Researcher: What surface does this nanobody cover on its target, the bacterial acyl carrier protein?

Modeller: A mostly helical face, where exposed hydrophobic side chains lie among acidic ones. The structures and binding outcomes here are all computed, not measured.

Researcher: The target sequence is: MADSHIEKRVREIIADQLGIADEDISPQSSFHHDLGADSLDLVELYMALEEEFEIDIPPEVTDELSTVADIIRYIERQPN

The starting nanobody is: EVQLVESGGGLVQPGGSLRLSCAASDYIFRNYLLGWYRQAPGKGREFVAAISRSGWTAYADSVKGRFTISRDNSKNTVYLQMNSLRAEDTAVYYCAATRRRRGEPDYWGQGTQVTVSS

This is the structural model for those sequences.
């Protein structure tokens, strides 16, 4: 239930921020290679996610956040 | 009221360095993506660098490895350290603040001239 809600919101934000169709987004999608995000796209995406979920995504975790699944997992691990 | 104030521009020789500063109001600094754009004579404004409140950075390919963006949260100020300057870096540099995702910046500073000439 909670995982489904987080995944849905993450996909919606990705689609809006990157201007791509929902069906082109999968958990295995790489932001850079599969979804075509450049560095400015990623900074804007992370800010949108931080605002939506009221969390911090500090630069120290960047290497862990390559795919959509990585982002979802990170959000699920954050305190409320 | 003025939202963004740049300083630090000037004349510098090729290979030189400058550090630009952008002071922002507290609300803008805390809630917006802060960055730098530049406009060379006869060209449109182009993205240079940006930094988020959490410290994420982005750079245009033309400045990667030479420019570094940073922020000082105690002074509500963003800096652009420009090293290894080239003639093509000559431009008016604008501080900018963006809140609307995937849009143009919402606020612009007045601009500061950077001239790289021997």
């Amino acid at each position: 239930m909670a995982d489904s809600h987080i995944e849905k919101r993450v996909r919606e934000i990705i689609a809006d921020q990157l201007g791509i169709a929902d069906e082109d987004i999968s958990p295995q999608s790489s932001f850079h290679h599969d979804l075509g995000a450049d560095s400015l796209d990623l900074v804007e995406l992370y800010m949108a996610l931080e605002e939506e979920f009221e969390i911090d995504i500090p630069p120290e975790v960047t290497d862990e956040l390559s795919t959509v699944a990585d982002i979802i997992r990170y959000i699920e691990r954050q305190p409320n | 009221e003025v939202q963004l104030v740049e300083s630090g521009g000037g004349l510098v020789q090729p290979g030189g360095s400058l550090r630009l500063s952008c002071a922002a109001s507290d609300y803008i600094f805390r809630n917006y993506l802060l960055g730098w754009y530049r406009q060379a004579p006869g060209k449109g404004r182009e993205f240079v660098a940006a930094i988020s409140r959490s410290g994420w950075t982005a750079y245009a390919d033309s400045v990667k490895g030479r420019f570094t963006i940073s922020r000082d949260n105690s002074k509500n100020t963003v800096y652009l350290q420009m090293n290894s300057l080239r003639a093509e870096d000559t431009a008016v540099y604008y501080c900018a603040a963006t809140r609307r995702r995937r849009g143009e910046p919402d606020y612009w500073g007045q601009g500061t001239q950077v001239t790289v000439s021997s």

Numbering is sequential along each chain, without an antibody scheme. Where does the binder sit?

Modeller: Its Leu33, Phe47, Ser52, Trp56 and Ala58 cover a patch built around the target's Leu40, Val43, Tyr46 and Met47. Its Ser54 hydrogen-bonds to target Glu50, and its Arg99 forms a salt bridge with target Glu51. Each round is compared with the incumbent, the best design so far.

Researcher: Is the interaction likely to be reinforced by alanine 50 to isoleucine with arginine 53 to isoleucine, both in CDR2?

Modeller: No, it is predicted to be undermined. Originally Ala50 only grazes target Leu40, and Arg53 lies at the fringe of target Glu50 and Ile55. The variant has no reliable placement. Crowding at 50 or lost positive charge near an acidic surface could be responsible.

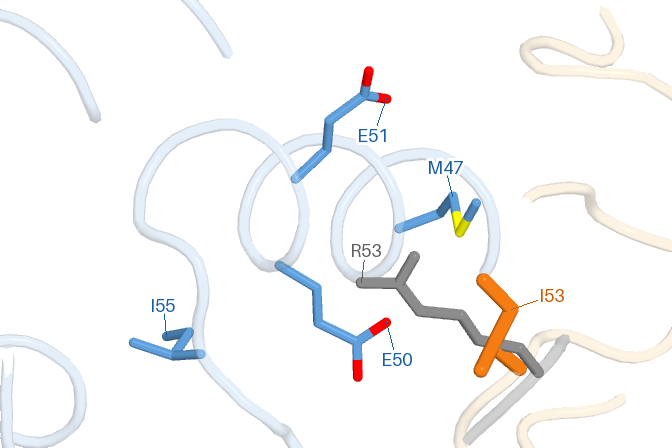
Arginine 53 to isoleucine near target Met47, Glu50, Glu51 and Ile55, with the old side chain gray, the new one orange and target residues blue. Only one of the repeated predictions is pictured each time, with dashes for its possible hydrogen bonds; the discussion ignores those that don't recur across predictions.

Researcher: Consider asparagine 31 to histidine in CDR1. Does it raise, lower or preserve binding?

Modeller: It preserves predicted binding. Either side chain only brushes target Met47, so the position seems peripheral. The incumbent stays.

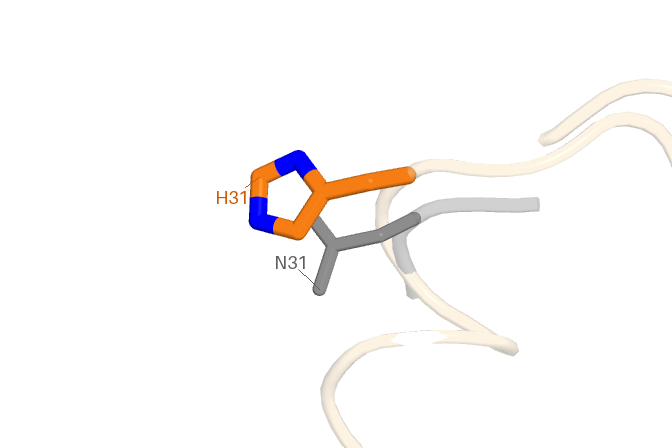
Asparagine 31 to histidine, with no target residue close enough to draw.

Researcher: Is arginine 102 to asparagine, in CDR3, a help, a hindrance or neither?

Modeller: Neither, the predictions say. Arg102 lies against the target's Gln17 and Leu18, forms a salt bridge with Asp41, and makes hydrogen bonds involving the backbone with Gln17 and Glu44. Asparagine keeps no lasting contact, so those interactions apparently matter less than they look. Arginine remains.

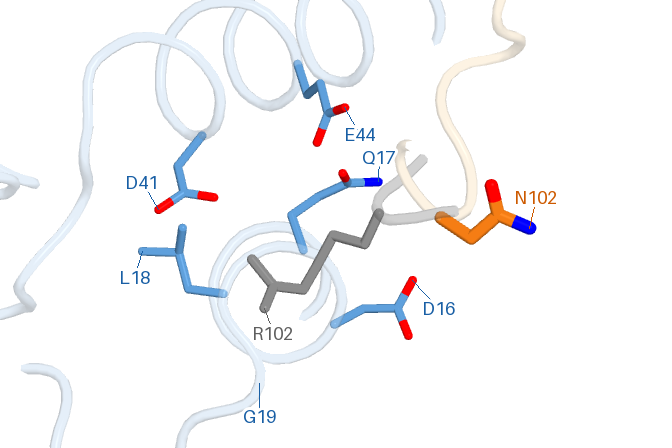
Arginine 102 to asparagine near target Gln17, Leu18, Asp41 and Glu44.

Researcher: Would tyrosine 32 to arginine in CDR1, with glycine 55 to glutamine in CDR2, reinforce the interaction?

Modeller: No, the pair is expected to undermine it. Tyr32 skims target Met47 and Gly55 skims target Pro59, and after replacement the complex is uncertain. Such slight contacts don't explain the loss, though the loop may need glycine's backbone freedom.

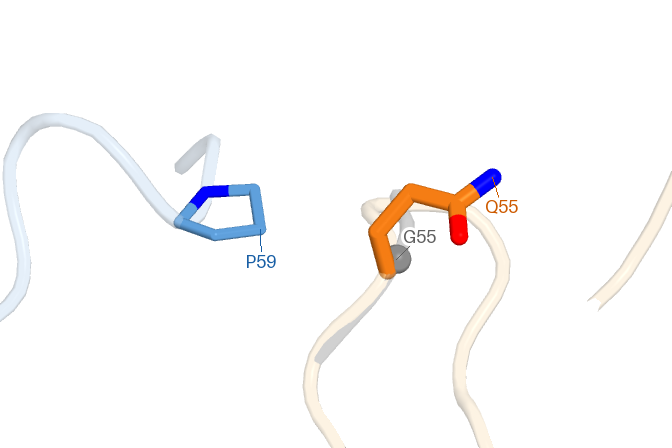
Glycine 55 to glutamine beside target Pro59.

Researcher: Does tryptophan 56 to phenylalanine, in CDR2, raise, lower or preserve binding?

Modeller: It preserves it in the model. Tryptophan spreads over the target's Val43, Tyr46, Ile57, Pro58, Pro59 and Thr62, and hydrogen-bonds to the Ile57 backbone. Phenylalanine retains only Val43, Tyr46 and Thr62, which suggests the larger ring and its hydrogen bond are dispensable. The incumbent is unchanged.

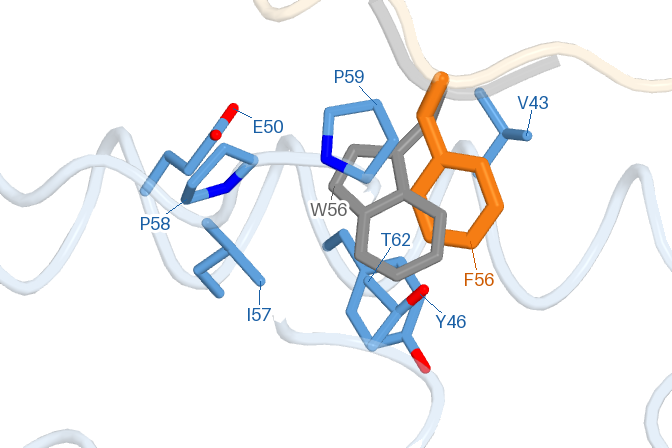
Tryptophan 56 to phenylalanine among target Val43, Tyr46, Ile57, Pro59 and Thr62.

Researcher: Your verdict on leucine 33 to methionine in CDR1, with arginine 53 to histidine?

Modeller: A predicted hindrance. Leu33 rests on target Val43 and Met47, while Arg53 is marginal, and the variant finds no dependable position. Flexible methionine may fill leucine's space less well, but losing arginine's charge could also matter.

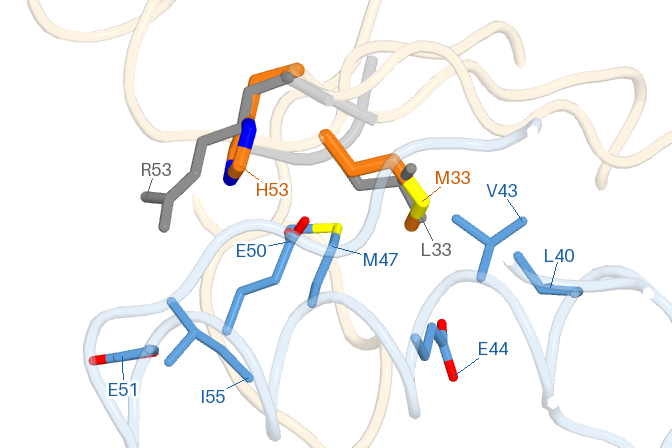
Leucine 33 to methionine and arginine 53 to histidine near target Val43, Met47 and Glu50.

Researcher: Is the interaction likely to be reinforced by tryptophan 56 to isoleucine with tyrosine 59 to tryptophan, both in CDR2?

Modeller: Yes, greatly, by prediction, and this becomes the incumbent. Ile56 keeps the target's Val43, Tyr46, Ile57, Pro59 and Thr62, giving up Pro58 and the hydrogen bond. Binder residue 59, formerly just near target Ser39, now hydrogen-bonds to it through the backbone. A compact side chain at 56 may let the loop settle, but the credit belongs to the pair.

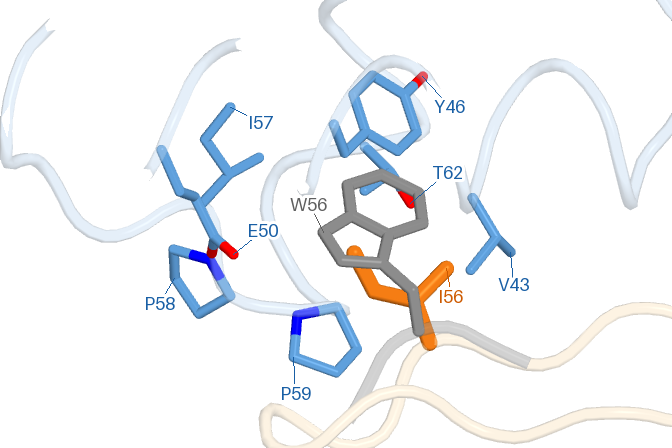
Tryptophan 56 to isoleucine among target Val43, Tyr46, Ile57, Pro59 and Thr62.

Researcher: Consider serine 52 to isoleucine with alanine 58 to glycine, again in CDR2. What happens to binding?

Modeller: Predicted binding rises, and both are carried forward. Ser52 meets only target Met47, whereas isoleucine also reaches Val43 and Tyr46. Gly58 gives up alanine's packing against target Ser39 and Leu40, and binder Ile56 lets go of Val43. Fuller hydrophobic cover from 52 plausibly outweighs those losses, though neither replacement is tested alone.

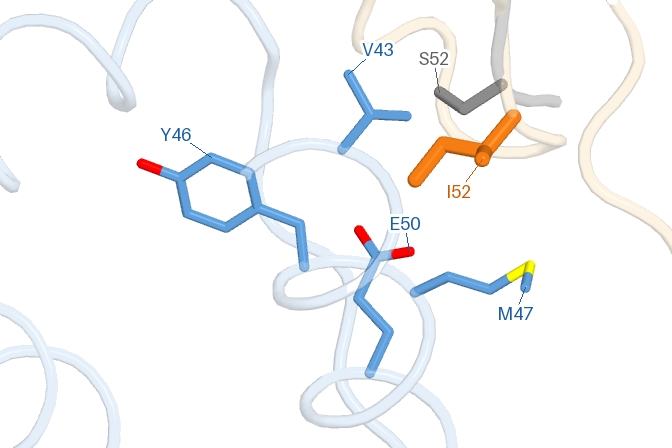
Serine 52 to isoleucine beside target Val43, Tyr46, Met47 and Glu50.

Researcher: Help, hindrance or neither: leucine 33 to histidine with serine 54 to tyrosine in CDR2?

Modeller: A large hindrance, as modelled, with no trustworthy arrangement of the complex. In the incumbent, Leu33 fits against the target's Val43, Glu44 and Met47, and Ser54 bonds to Glu50. A polar ring on that largely greasy patch, or a bulky one in serine's place, could each be disruptive.

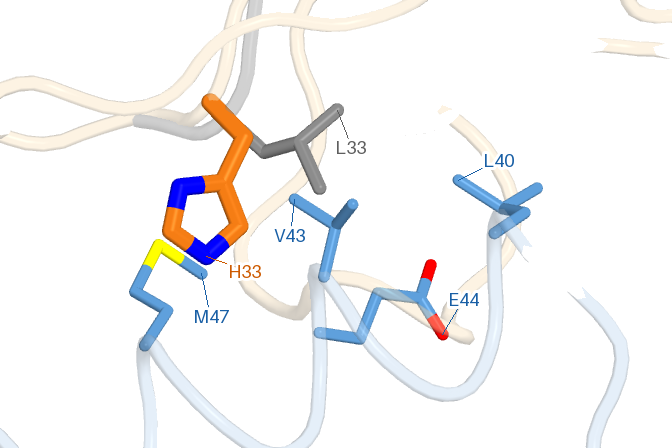
Leucine 33 to histidine, overlaid on the earlier complex, near target Leu40, Val43, Glu44 and Met47.

Researcher: Would isoleucine 56 to tryptophan, with arginine 101 to tyrosine in CDR3, reinforce the interaction?

Modeller: No, it is predicted to be badly undermined. Ile56 sits against the target's Tyr46, Ile57, Pro59 and Thr62, and Arg101 against Gln17, but the variant cannot be placed with confidence. Tryptophan fits in the starting design, so perhaps Ile52 now crowds it, or the tyrosine is at fault.

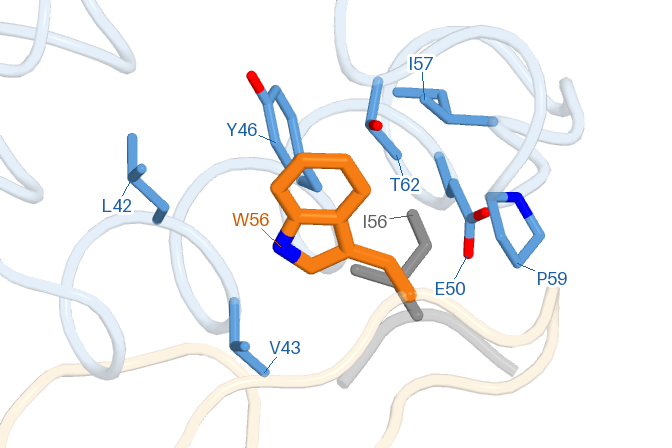
Isoleucine 56 to tryptophan among target Val43, Tyr46, Ile57, Pro59 and Thr62.

Researcher: Does tryptophan 59 to serine raise, lower or preserve binding?

Modeller: It raises computed binding, giving a new incumbent. The backbone hydrogen bond to target Ser39 survives, so it needs no large ring. The contacts don't explain the gain itself.

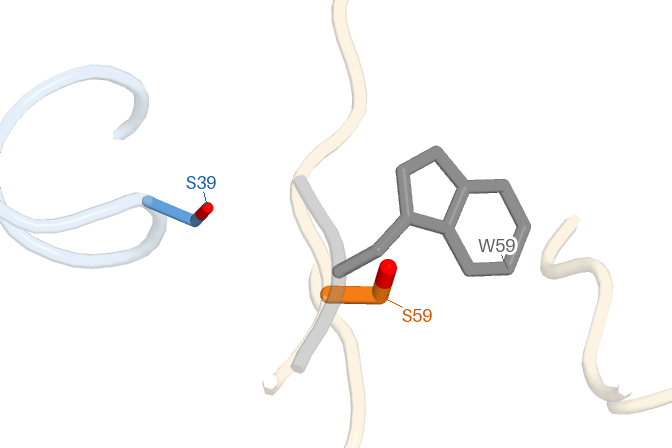
Tryptophan 59 to serine beside target Ser39.

Researcher: What is your verdict on serine 54 to glycine with glycine 55 to proline?

Modeller: A major predicted hindrance, leaving no credible docked structure. Glycine lacks the hydroxyl that Ser54 offers target Glu50. Proline restricts the backbone where Gly55 passes target Pro59, so the turn may also be distorted.

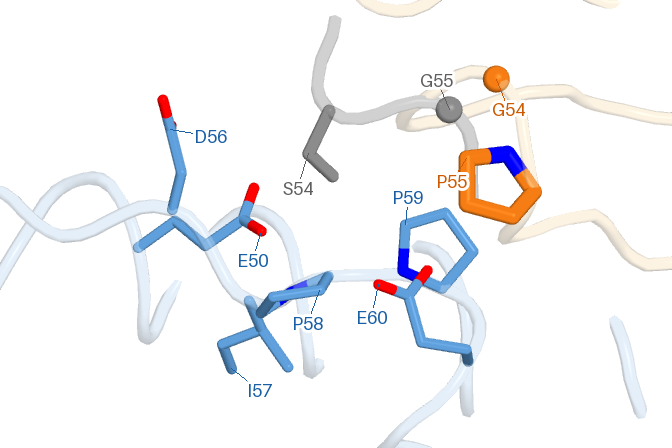
Serine 54 to glycine and glycine 55 to proline, overlaid on the earlier complex, near target Glu50, Ile57 and Pro59.

Researcher: Is the interaction likely to be reinforced by leucine 33 to isoleucine with serine 54 to asparagine?

Modeller: No, it is expected to be strongly undermined. Ile33 keeps the target's Val43, Glu44 and Met47, while Asn54 keeps the Glu50 bond and adds one to the target's Ile57 backbone. Binder Arg101 gains a salt bridge to target Asp16, and Arg102 a backbone bond to Glu44. However, binder Ile52 loses Val43 and Tyr46. I infer that added polar contacts cannot repay that central packing.

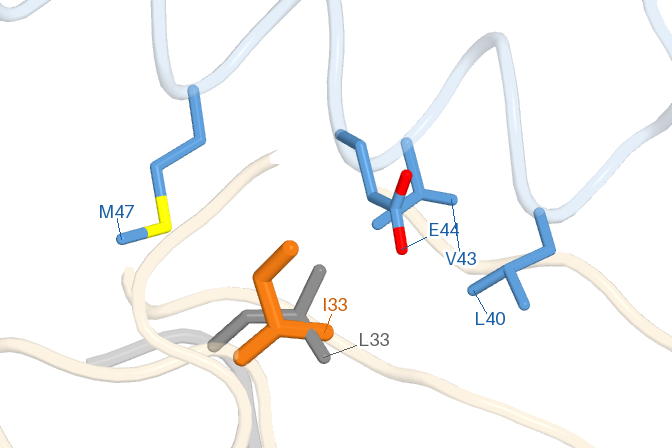
Leucine 33 to isoleucine beside target Leu40, Val43, Glu44 and Met47.

Researcher: Consider isoleucine 56 to valine with threonine 57 to proline in CDR2. Which way does binding go?

Modeller: Predicted binding falls sharply. The shorter valine no longer reaches target Ile57, and the proline, like threonine, stays at the edge of target Val43, also brushing Ser39. Binder Ser54 gains a bond to the target's Ile57 backbone, but Ile52 loses Tyr46. Again, looser hydrophobic packing may be the cost.

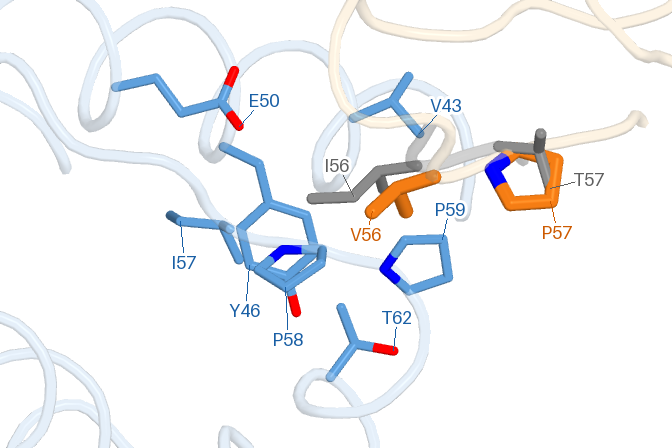
Isoleucine 56 to valine and threonine 57 to proline near target Val43, Tyr46, Ile57 and Pro59.

Researcher: Are arginine 101 to histidine and proline 105 to arginine, both in CDR3, a help or a hindrance together, or neither?

Modeller: A help, by prediction, and both join the incumbent. Arg101 by now only grazes target Gln17, whereas histidine lies against Met47, Ala48 and Glu51 and hydrogen-bonds to Glu51. Binder Arg102 gains a salt bridge to that glutamate, and Leu33 picks up target Leu40. Neither residue at 105 holds a contact, though the replacement could contribute through loop shape or charge.

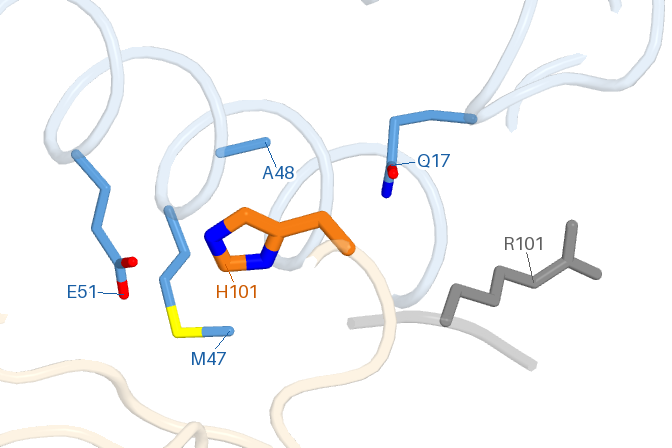
Arginine 101 to histidine, with the old binder overlaid on the new complex, near target Gln17, Met47, Ala48 and Glu51.

Researcher: Would leucine 33 to tyrosine with serine 59 to histidine reinforce the interaction?

Modeller: No, the model has it severely undermined, with no settled binding position. Leu33 is surrounded by the target's Leu40, Val43, Glu44 and Met47, probably leaving little room for tyrosine. The backbone bond from Ser59 to target Ser39 tolerates other side chains, so I suspect position 33, without proof.

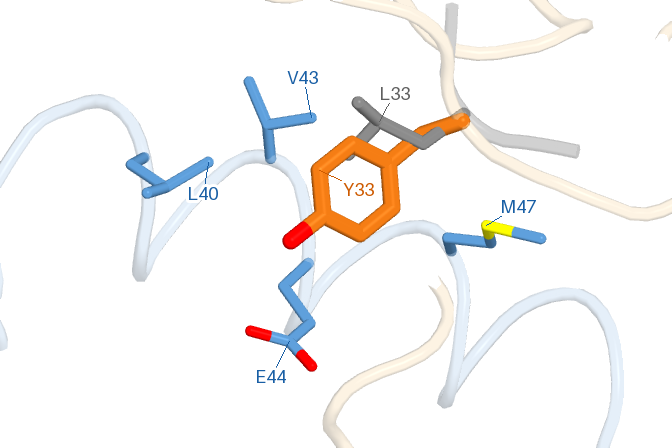
Leucine 33 to tyrosine among target Leu40, Val43, Glu44 and Met47.

Researcher: Does serine 54 to aspartate raise, lower or preserve binding?

Modeller: It lowers predicted binding. Serine's hydrogen bond to target Glu50 gives way to a negative charge beside that glutamate. Repulsion seems to outweigh a new bond to the target's Ile57 backbone.

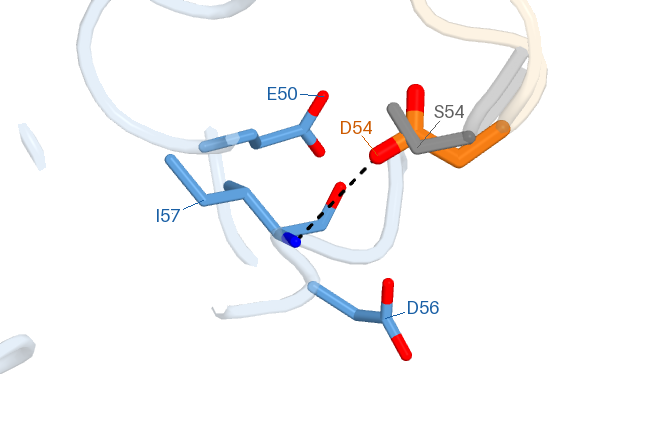
Serine 54 to aspartate near target Glu50, Asp56 and Ile57.

Researcher: And your verdict on tyrosine 32 to phenylalanine with serine 59 to tyrosine?

Modeller: Neither help nor hindrance is predicted, so the incumbent stands. Phe32 skims target Met47 as tyrosine does, and binder Tyr59 keeps the backbone bond to target Ser39. The interface appears to depend little on either change.

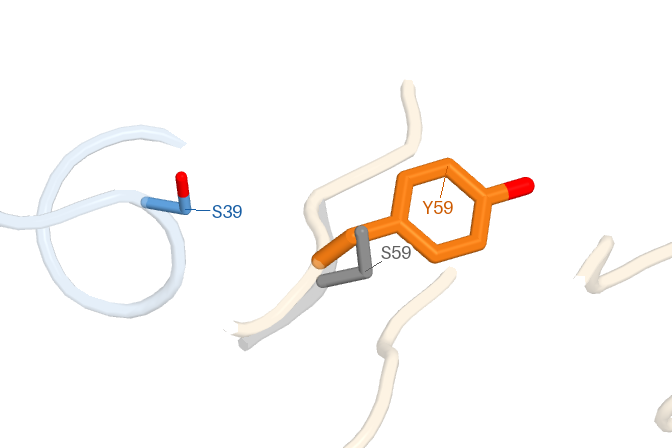
Serine 59 to tyrosine beside target Ser39.

Researcher: Which design comes out best overall?

Modeller: The one carrying Ile52, Ile56, Gly58, Ser59, His101 and Arg105. It is predicted to bind far better than the start, with a confidently modelled interface. Its sequence is: EVQLVESGGGLVQPGGSLRLSCAASDYIFRNYLLGWYRQAPGKGREFVAAIIRSGITGSADSVKGRFTISRDNSKNTVYLQMNSLRAEDTAVYYCAATRRHRGERDYWGQGTQVTVSS

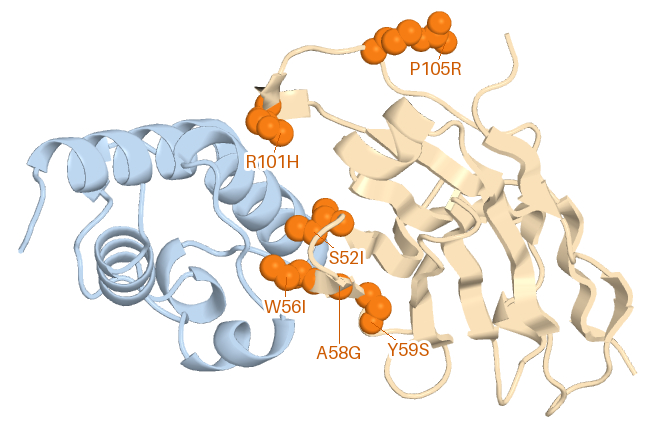
The whole final complex, with the target pale blue, the binder pale orange and side chains that differ from the start as orange spheres.

Researcher: So what does this target want from a binder?

Modeller: The predictions favor close-fitting aliphatic side chains over its hydrophobic patch: Leu33 against target Leu40, Val43 and Met47, Ile52 against Val43, Tyr46 and Met47, and Ile56 against Tyr46, Ile57, Pro59 and Thr62. Framework Phe47 also covers Leu40, though it is never varied.

Around that core they favor hydrogen-bond donors and positive charge facing the glutamates: a small, neutral Ser54 for target Glu50, and Arg99, His101 and Arg102 for Glu51. Binder position 59 meets target Ser39 through the backbone, and serine suffices there.

They disfavor negative charge beside Glu50, and polar contacts gained at the expense of Ile52's packing. Every variant replacing Leu33 or Gly55, or putting proline into CDR2, also fares worse, although each carries another replacement that may share the blame.